The target is YbeY from a Parcubacteria group bacterium, an endoribonuclease of a family known for its part in ribosomal RNA maturation. The binder is an antibody Fv, which starts out against a patch of YbeY where helices meet loops. Every structure here, and every gain, loss or tie in binding, is computed rather than measured.

Target sequence: MLTIDLSGRPPRGVTADSMQKLTVAAFRMAGGIGDVHVTFSVVDDRTMMGLNFRHRGVKGTTDVLSFAYGTDKDGWPEPDRDGSHKLLGEIVISRPQVSRQAKKIGRTVADEFSVMVVHGVLHLMGYDHATRWQEDEMFGLQHEILMSQRIIFHP

Starting antibody: VH: EVQLVESGGGLVQPGGSLRLSCAASGFTFGLAYMHWVRQAPGKGLEWVAYIRVSDGDTYYADSVKGRFTISADTSKNTAYLQMNSLRAEDTAVYYCARAALVFYDGQPPKQVLVYWGQGTLVTVSS VL: DIQMTQSPSSLSASVGDRVTITCRASQSINNRLAWYQQKPGKAPKLLIYSASDLYSGVPSRFSGSRSGTDFTLTISSLQPEDFATYYCQQYSSIPFTFGQGTKVEIK

In silico complex, binder last:
């Protein structure tokens, strides 16, 4: 079973249950199997700016940061043969930054936040977009995942 | 649904070359880990190679290193195995497989072969 | 390279029997072991990964266990459709090596 912990308050229209369903879809559609745990932290810009500077050396806020379990900022560690826990990692999302981005592009805040959840999960799984080609493939998968979950938004 | 269809097998003389193809559908190919696994007639399974399609990194079994090349073409959703300097012991059914990722604490993800094609037969004989 | 020693090479059993197949790794692989079923003329199918985790859709009569570098696949009550060859595979490190296989024949 995939489980999440959530600290902080997600935007209106997003619940812990909806985040768990979205995280499951992202993990499975990106090729993951087995049971994992993801920690989410919804933070303000001040907290995100501090984290962004400490961990990436970049001044300013950002929308999402991902921290894979058992890694520092120097990259994915070489295999540790004693690993037994199934913690995938932590995803930190700035609610104010997401709100500004949503308004700028004409998307609801809930939808933009959901994009960040999926994006964070894919990064925890080791996918990135360092090249234009990787960026296109990764965003294609994100779109597929989000489309699969929008059936849930209806009634 | 995930589908993998191998092709390009056939009869070839020792020292010859052959290129196998694995046409893929039902998943994001550009982010996949694609493998070749072979099985000599009446024998067990032997892992041959894999490619991380996202960045093109490749890995090979010692028995084929320097003779075989795995590659991928994302515009065609197809992985390839170029086989050169073929030997009689390369005779096998060649399977294409796509890995799923399993995560363990403090570790890079591990690859488990979940999706397999039907296989294509390569016979190396005089 | 990590060698996977699988035993027995073949066995015969009746429907309803408990069947046990073993696999030993030449060095520690933690739990990075998979079990596959292969029927004649078909590709392998994943049964178990992480030594004991049942893959989706696999019947609960299949189970796996680990004691150090010794791994066991158990079929608690053999069914006619379980006639196949079974392989273990380590996926801890490259090259990903398979056991030699165990052919299960039903009497």

Numbering runs sequentially along each chain, without an antibody numbering scheme. At the outset, CDR-H3 lies along target Gly31 and Ile33 and reaches Phe27, Leu88 and Met125, while CDR-H1 meets Tyr127, Glu137 and Leu141. Each variant is compared with its parent, the best design so far.

In which direction does heavy-chain p.Leu101Ile push predicted binding? Leu101, in CDR-H3, makes backbone-to-backbone hydrogen bonds with target Gly31 and Ile33. The push is sharply downward, and the complex can no longer be modelled reliably. Isoleucine branches right beside the backbone, which may disturb the shape those bonds need.

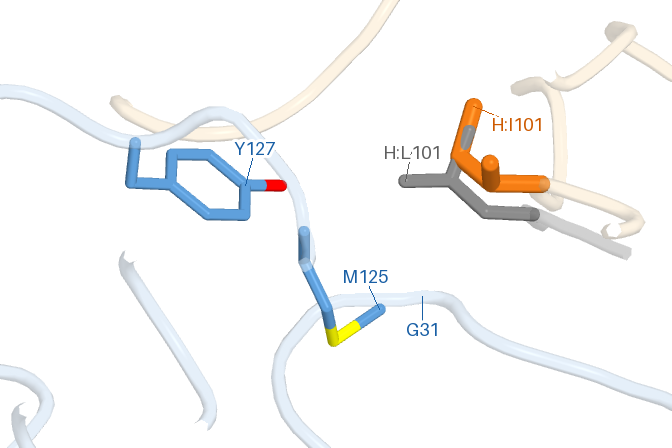
Heavy-chain p.Leu101Ile near Gly31, Met125 and Tyr127, with the old side chain gray, the new one orange and target residues blue. Each close-up shows one of several predicted models, with close polar atoms joined by dashes; the text goes by what most predictions agree on, which may be fewer bonds.

Is predicted binding lower or higher after heavy-chain p.Phe103Tyr with light-chain p.Tyr49Leu? Phe103 sits against target Phe27, Leu88 and Met125, while framework Tyr49 rests on Ile33 and Gly34 and hydrogen-bonds to the Gly34 backbone. It is much lower, with no dependable placement of the antibody. A hydroxyl may be unwelcome in that greasy pocket, and leucine cannot make tyrosine's hydrogen bond. Either could be responsible.

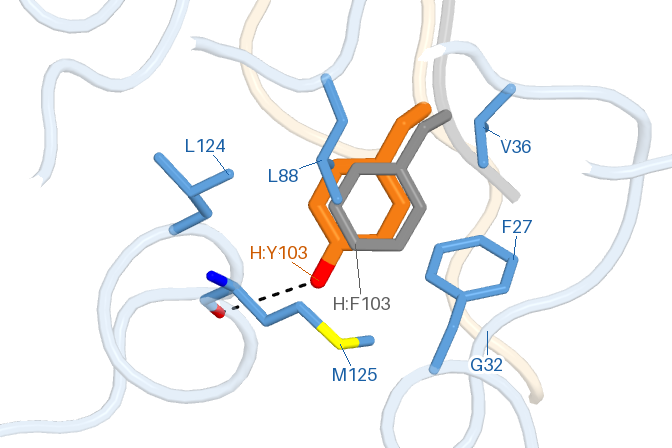
Heavy-chain p.Phe103Tyr with target Phe27, Leu88 and Met125.

Does pairing heavy-chain p.Leu101Phe with p.Phe103Gly help or hurt? These are the residues that hold the target's Gly31 and Ile33 backbone and occupy its hydrophobic pocket. It hurts predicted binding badly, leaving the binding mode uncertain. Glycine would empty the pocket and phenylalanine might crowd position 101, but their effects cannot be separated.

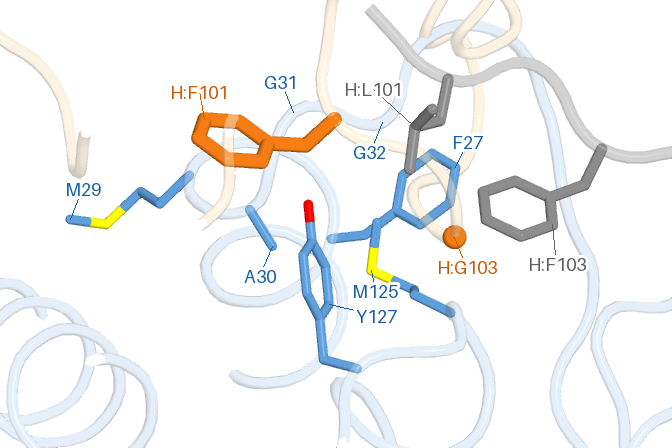
Heavy-chain p.Leu101Phe and p.Phe103Gly, laid onto the parent's pose, near target Phe27, Gly31 and Met125.

How is predicted binding affected by heavy-chain p.Gln107Leu? Gln107, further along CDR-H3, only grazes target Trp76 and Asp80. It isn't, really, and the parent stays. Leu107 settles against target Glu78 and heavy-chain Leu101 picks up Tyr127, but heavy-chain Asp105 loses Tyr69. The gains and the loss may simply cancel.

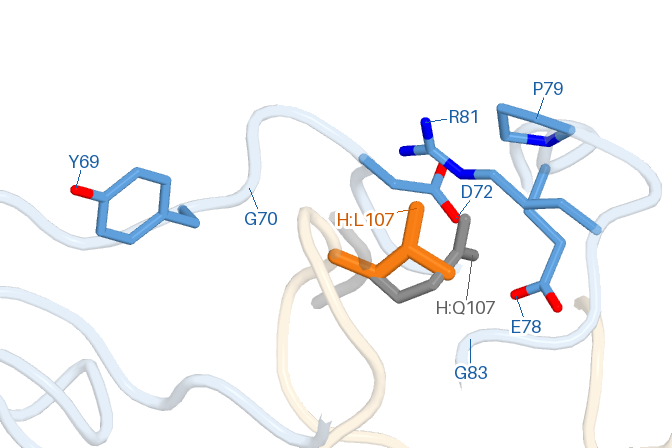
Heavy-chain p.Gln107Leu with target Tyr69, Glu78 and Pro79.

Is heavy-chain p.Leu101Phe with p.Tyr104Leu bad news for binding? Leu101 supplies the backbone pairing, whereas Tyr104 has no lasting contact with the target. Yes, predicted binding suffers greatly, and no convincing complex emerges. Suspicion falls on position 101, where every replacement has gone with a steep drop, though the change at 104 could also upset the loop.

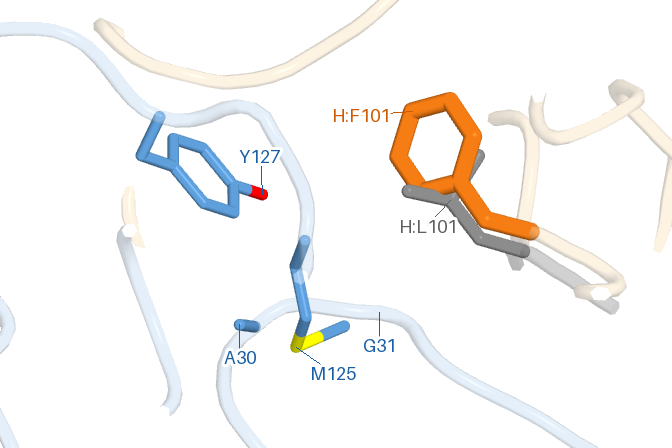
Heavy-chain p.Leu101Phe beside target Ala30, Gly31, Met125 and Tyr127.

Which way does heavy-chain p.Ala100Thr move predicted binding? Ala100, in CDR-H3, presses against target Ile33. It moves far downward, and the antibody's position becomes unclear. Threonine is larger, polar and branched, so a plausible reading is that this spot has little spare room.

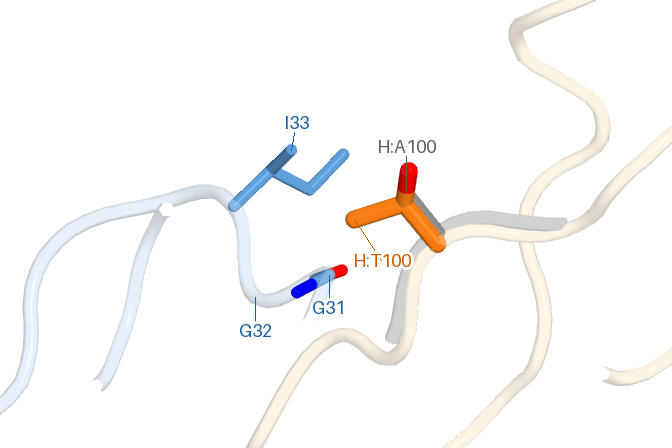
Heavy-chain p.Ala100Thr, laid onto the parent's pose, beside target Gly31, Gly32 and Ile33.

Is predicted binding lower or higher with heavy-chain p.Asp105Leu and p.Pro109Phe? In CDR-H3, Asp105 touches target Tyr69 and hydrogen-bonds to the Leu87 backbone, while Pro109 just brushes Met125. It is far lower, with no trustworthy arrangement to inspect. Losing a hydrogen bond could matter, as could losing a proline that stiffens the loop.

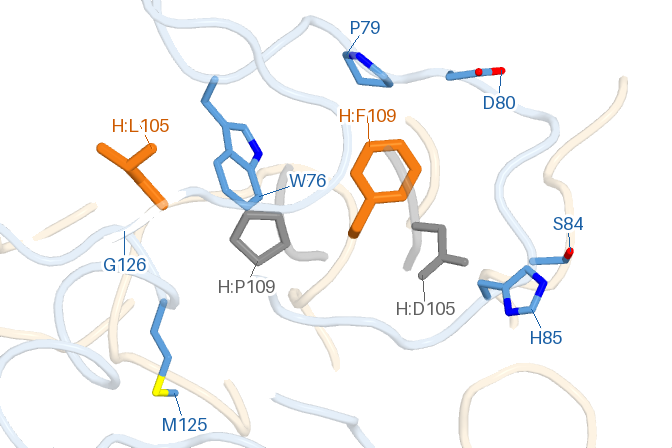
Heavy-chain p.Asp105Leu and p.Pro109Phe, laid onto the parent's pose, with target Trp76, His85 and Met125.

Does heavy-chain p.Phe103Trp with light-chain p.Tyr49His help or hurt? Phe103 occupies the target's Phe27 pocket, and Tyr49 holds its Ile33 and Gly34. It hurts severely in the prediction, which cannot settle on a complex. Tryptophan may be too bulky and histidine too short to reach the Gly34 backbone. Keeping both positions aromatic is apparently not enough.

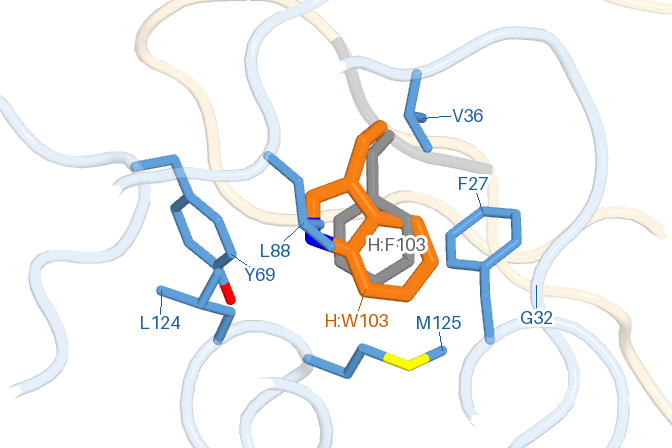
Heavy-chain p.Phe103Trp among target Phe27, Val36, Leu88 and Met125.

What does light-chain p.Arg32His do to predicted binding? Arg32, in CDR-L1, has only a glancing contact with target Asp80. The effect is negative. His32 finds no stable partner and the antibody shifts, although heavy-chain Thr28 gains a hydrogen bond to target Glu144. Arginine's positive charge may have been useful near Asp80 even without close contact.

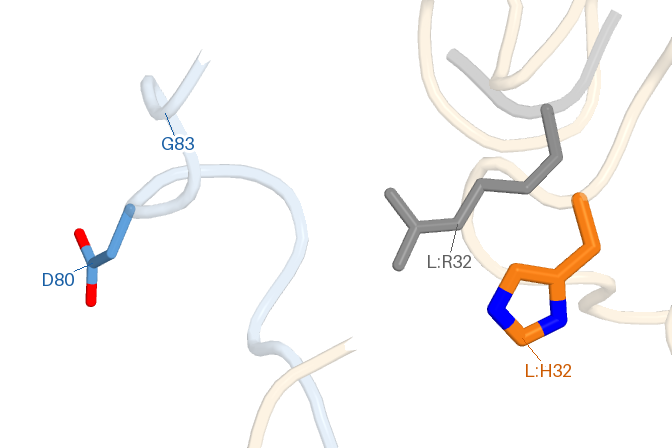
Light-chain p.Arg32His with target Asp80 and Gly83.

Is heavy-chain p.Ser54Trp bad news for binding? Ser54, in CDR-H2, scarcely reaches target Trp133 and Gln134. No, it is good news: predicted binding rises, and this variant becomes the parent. The antibody shifts, and Trp54 lies against target Tyr127, Glu137 and Met138 and hydrogen-bonds to the Asp128 backbone. Tryptophan's broad ring and NH group probably suit a surface that offers both packing and a backbone partner.

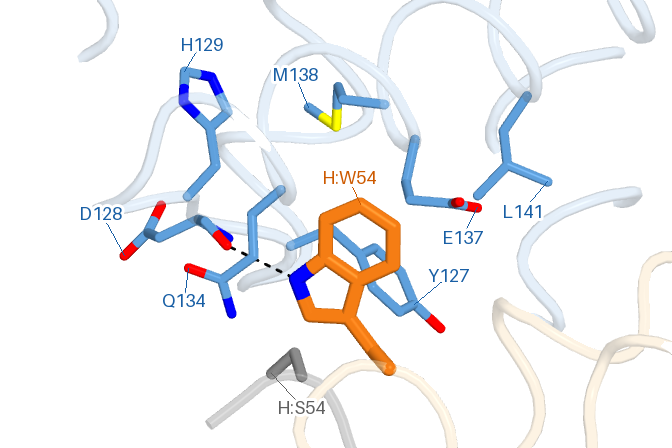
Heavy-chain p.Ser54Trp with target Tyr127, Asp128, Glu137 and Met138.

In which direction do heavy-chain p.Leu31Phe and p.Tyr104Asp push predicted binding? Leu31, in CDR-H1, contacts target Ala30, Tyr127 and Leu141, and its backbone hydrogen-bonds to Tyr127. Tyr104 now skims target Lys86. The push is upward, and both substitutions are carried forward.

Phe31 keeps the hydrogen bond and lies against Tyr127, Glu137 and Leu141, Asp104 still only skims Lys86, and heavy-chain Trp54 adds a backbone hydrogen bond to Gln134. The ring may fit this surface better, and the acid may benefit from the nearby lysine, but neither can take sole credit.

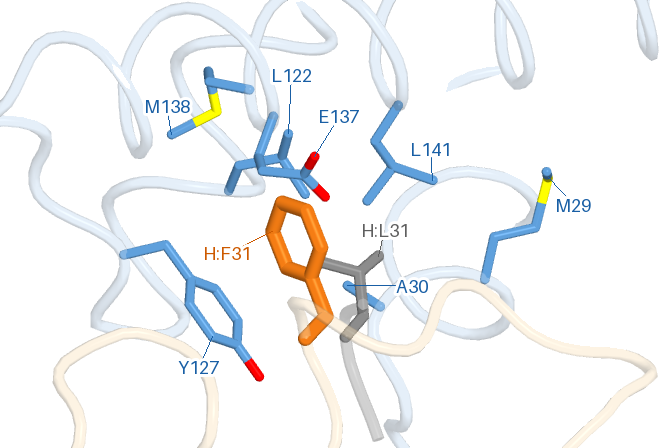
Heavy-chain p.Leu31Phe with target Tyr127, Glu137, Met138 and Leu141.

Is predicted binding lower or higher after heavy-chain p.Arg52Lys and p.Gln107Ile? Arg52, in CDR-H2, hydrogen-bonds to the backbone of target Gly126, and Gln107 has no consistent partner in this parent. It is higher, so the pair joins the parent.

Lys52 keeps only a faint contact with Gly126, while Ile107 nestles against Ala68 and Gly126. Heavy-chain Leu101 adds packing against Gly31, and Asp105 gives up its bond to Leu87. New packing may outweigh the lost hydrogen bonds. Still, leucine at 107 made little difference in an earlier parent, so greasiness alone seems insufficient, and Lys52 may contribute.

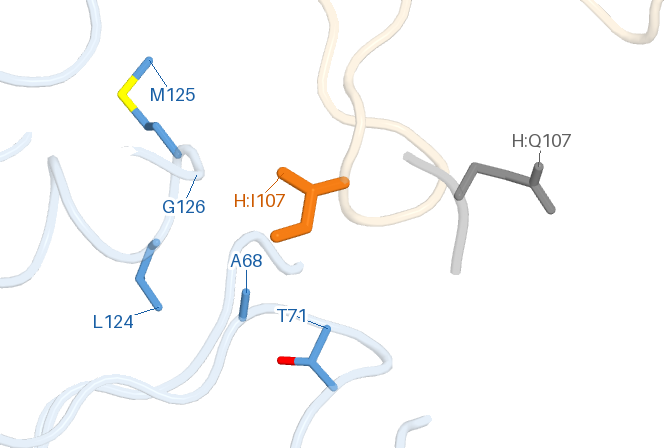
Heavy-chain p.Gln107Ile near target Ala68, Met125 and Gly126, with the old binder laid onto the new pose.

Does heavy-chain p.Trp54Gly help or hurt? Trp54 now covers target Tyr127, Asp128, Trp133, Gln134, Glu137 and Met138, with hydrogen bonds to Asp128 and Gln134. It hurts predicted binding, so the tryptophan stays. Gly54 hardly reaches Trp133 and the antibody shifts. Heavy-chain Asp104 gains packing against Lys86, but Phe31 loses Leu141 and its bond to Tyr127, suggesting that Trp54 also steadies the neighbouring loop on the target.

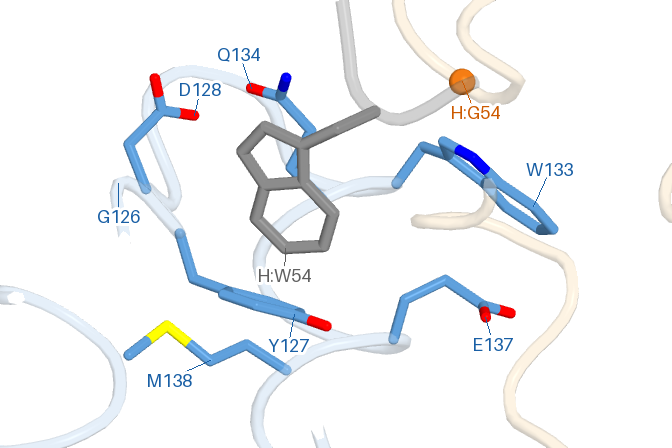
Heavy-chain p.Trp54Gly with target Tyr127, Asp128, Trp133 and Met138.

How is predicted binding affected by heavy-chain p.Phe31Leu with p.Gly106Ala? Phe31 lies against target Tyr127, Glu137, Met138 and Leu141, with its backbone bonded to Tyr127, and Gly106 in CDR-H3 brushes Tyr69 and His85. The effect is negative, and the parent stands.

Leu31 keeps the bond but trades Glu137 and Met138 for Ala30, while Ala106 grazes Gly70 and Thr71. The antibody shifts, letting heavy-chain Lys52 hydrogen-bond to the Gly126 backbone but bringing heavy-chain Asp55 close to the like-charged target Asp128. This fits a preference for phenylalanine at 31, though losing glycine's flexibility could also be the cause.

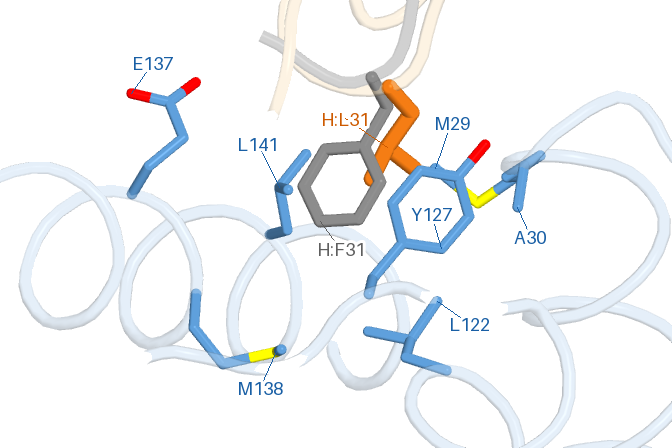
Heavy-chain p.Phe31Leu with target Ala30, Tyr127, Met138 and Leu141.

Is heavy-chain p.Asp104Lys bad news for binding? Asp104 makes only slight contact with target His85. Yes, predicted binding falls steeply. The antibody adopts a different pose, in which Lys104 has no regular partner. The contacts do not explain so large a drop, but reversing the charge near target Lys86 might cause repulsion.

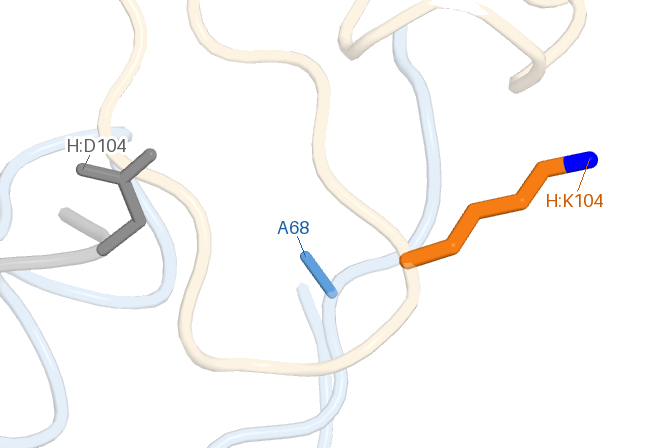
Heavy-chain p.Asp104Lys with target Ala68, the old binder laid onto the new pose.

The best design overall carries heavy-chain p.Leu31Phe, p.Arg52Lys, p.Ser54Trp, p.Tyr104Asp and p.Gln107Ile, with the light chain unchanged. It is predicted to bind far better than the starting antibody, and its interface is modelled with confidence.

Final antibody: VH: EVQLVESGGGLVQPGGSLRLSCAASGFTFGFAYMHWVRQAPGKGLEWVAYIKVWDGDTYYADSVKGRFTISADTSKNTAYLQMNSLRAEDTAVYYCARAALVFDDGIPPKQVLVYWGQGTLVTVSS VL: DIQMTQSPSSLSASVGDRVTITCRASQSINNRLAWYQQKPGKAPKLLIYSASDLYSGVPSRFSGSRSGTDFTLTISSLQPEDFATYYCQQYSSIPFTFGQGTKVEIK

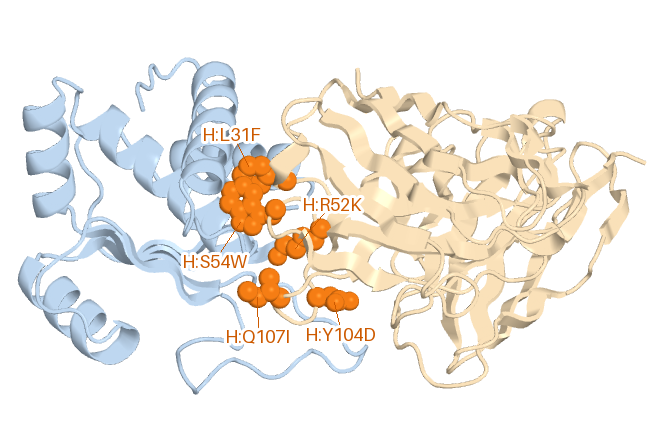
The final complex, with the target pale blue, the binder pale orange and side chains that differ from the start as orange spheres.

What does this YbeY want from a binder? The predictions favor an intact CDR-H3 core: a small Ala100 and Val102 against target Ile33, Leu101 pairing with the Gly31 and Ile33 backbone, and Phe103 in the pocket of Phe27, Leu88 and Met125. Light-chain Tyr49 holds Gly34 alongside them. The evidence is most direct for positions 100 and 101, since 103 and 49 only changed in combination and 102 was never varied.

Around target Tyr127 and the helix bearing Glu137, Met138 and Leu141, the predictions favor large aromatic side chains: clearly tryptophan at heavy-chain 54, and probably phenylalanine at 31. Heavy-chain Ile107 with Lys52, and Asp104, are favored as parts of pairs. They argue against branching next to the backbone at heavy-chain 100 or 101, a tiny residue at 54, lysine at 104, and exchanging light-chain Arg32 for histidine.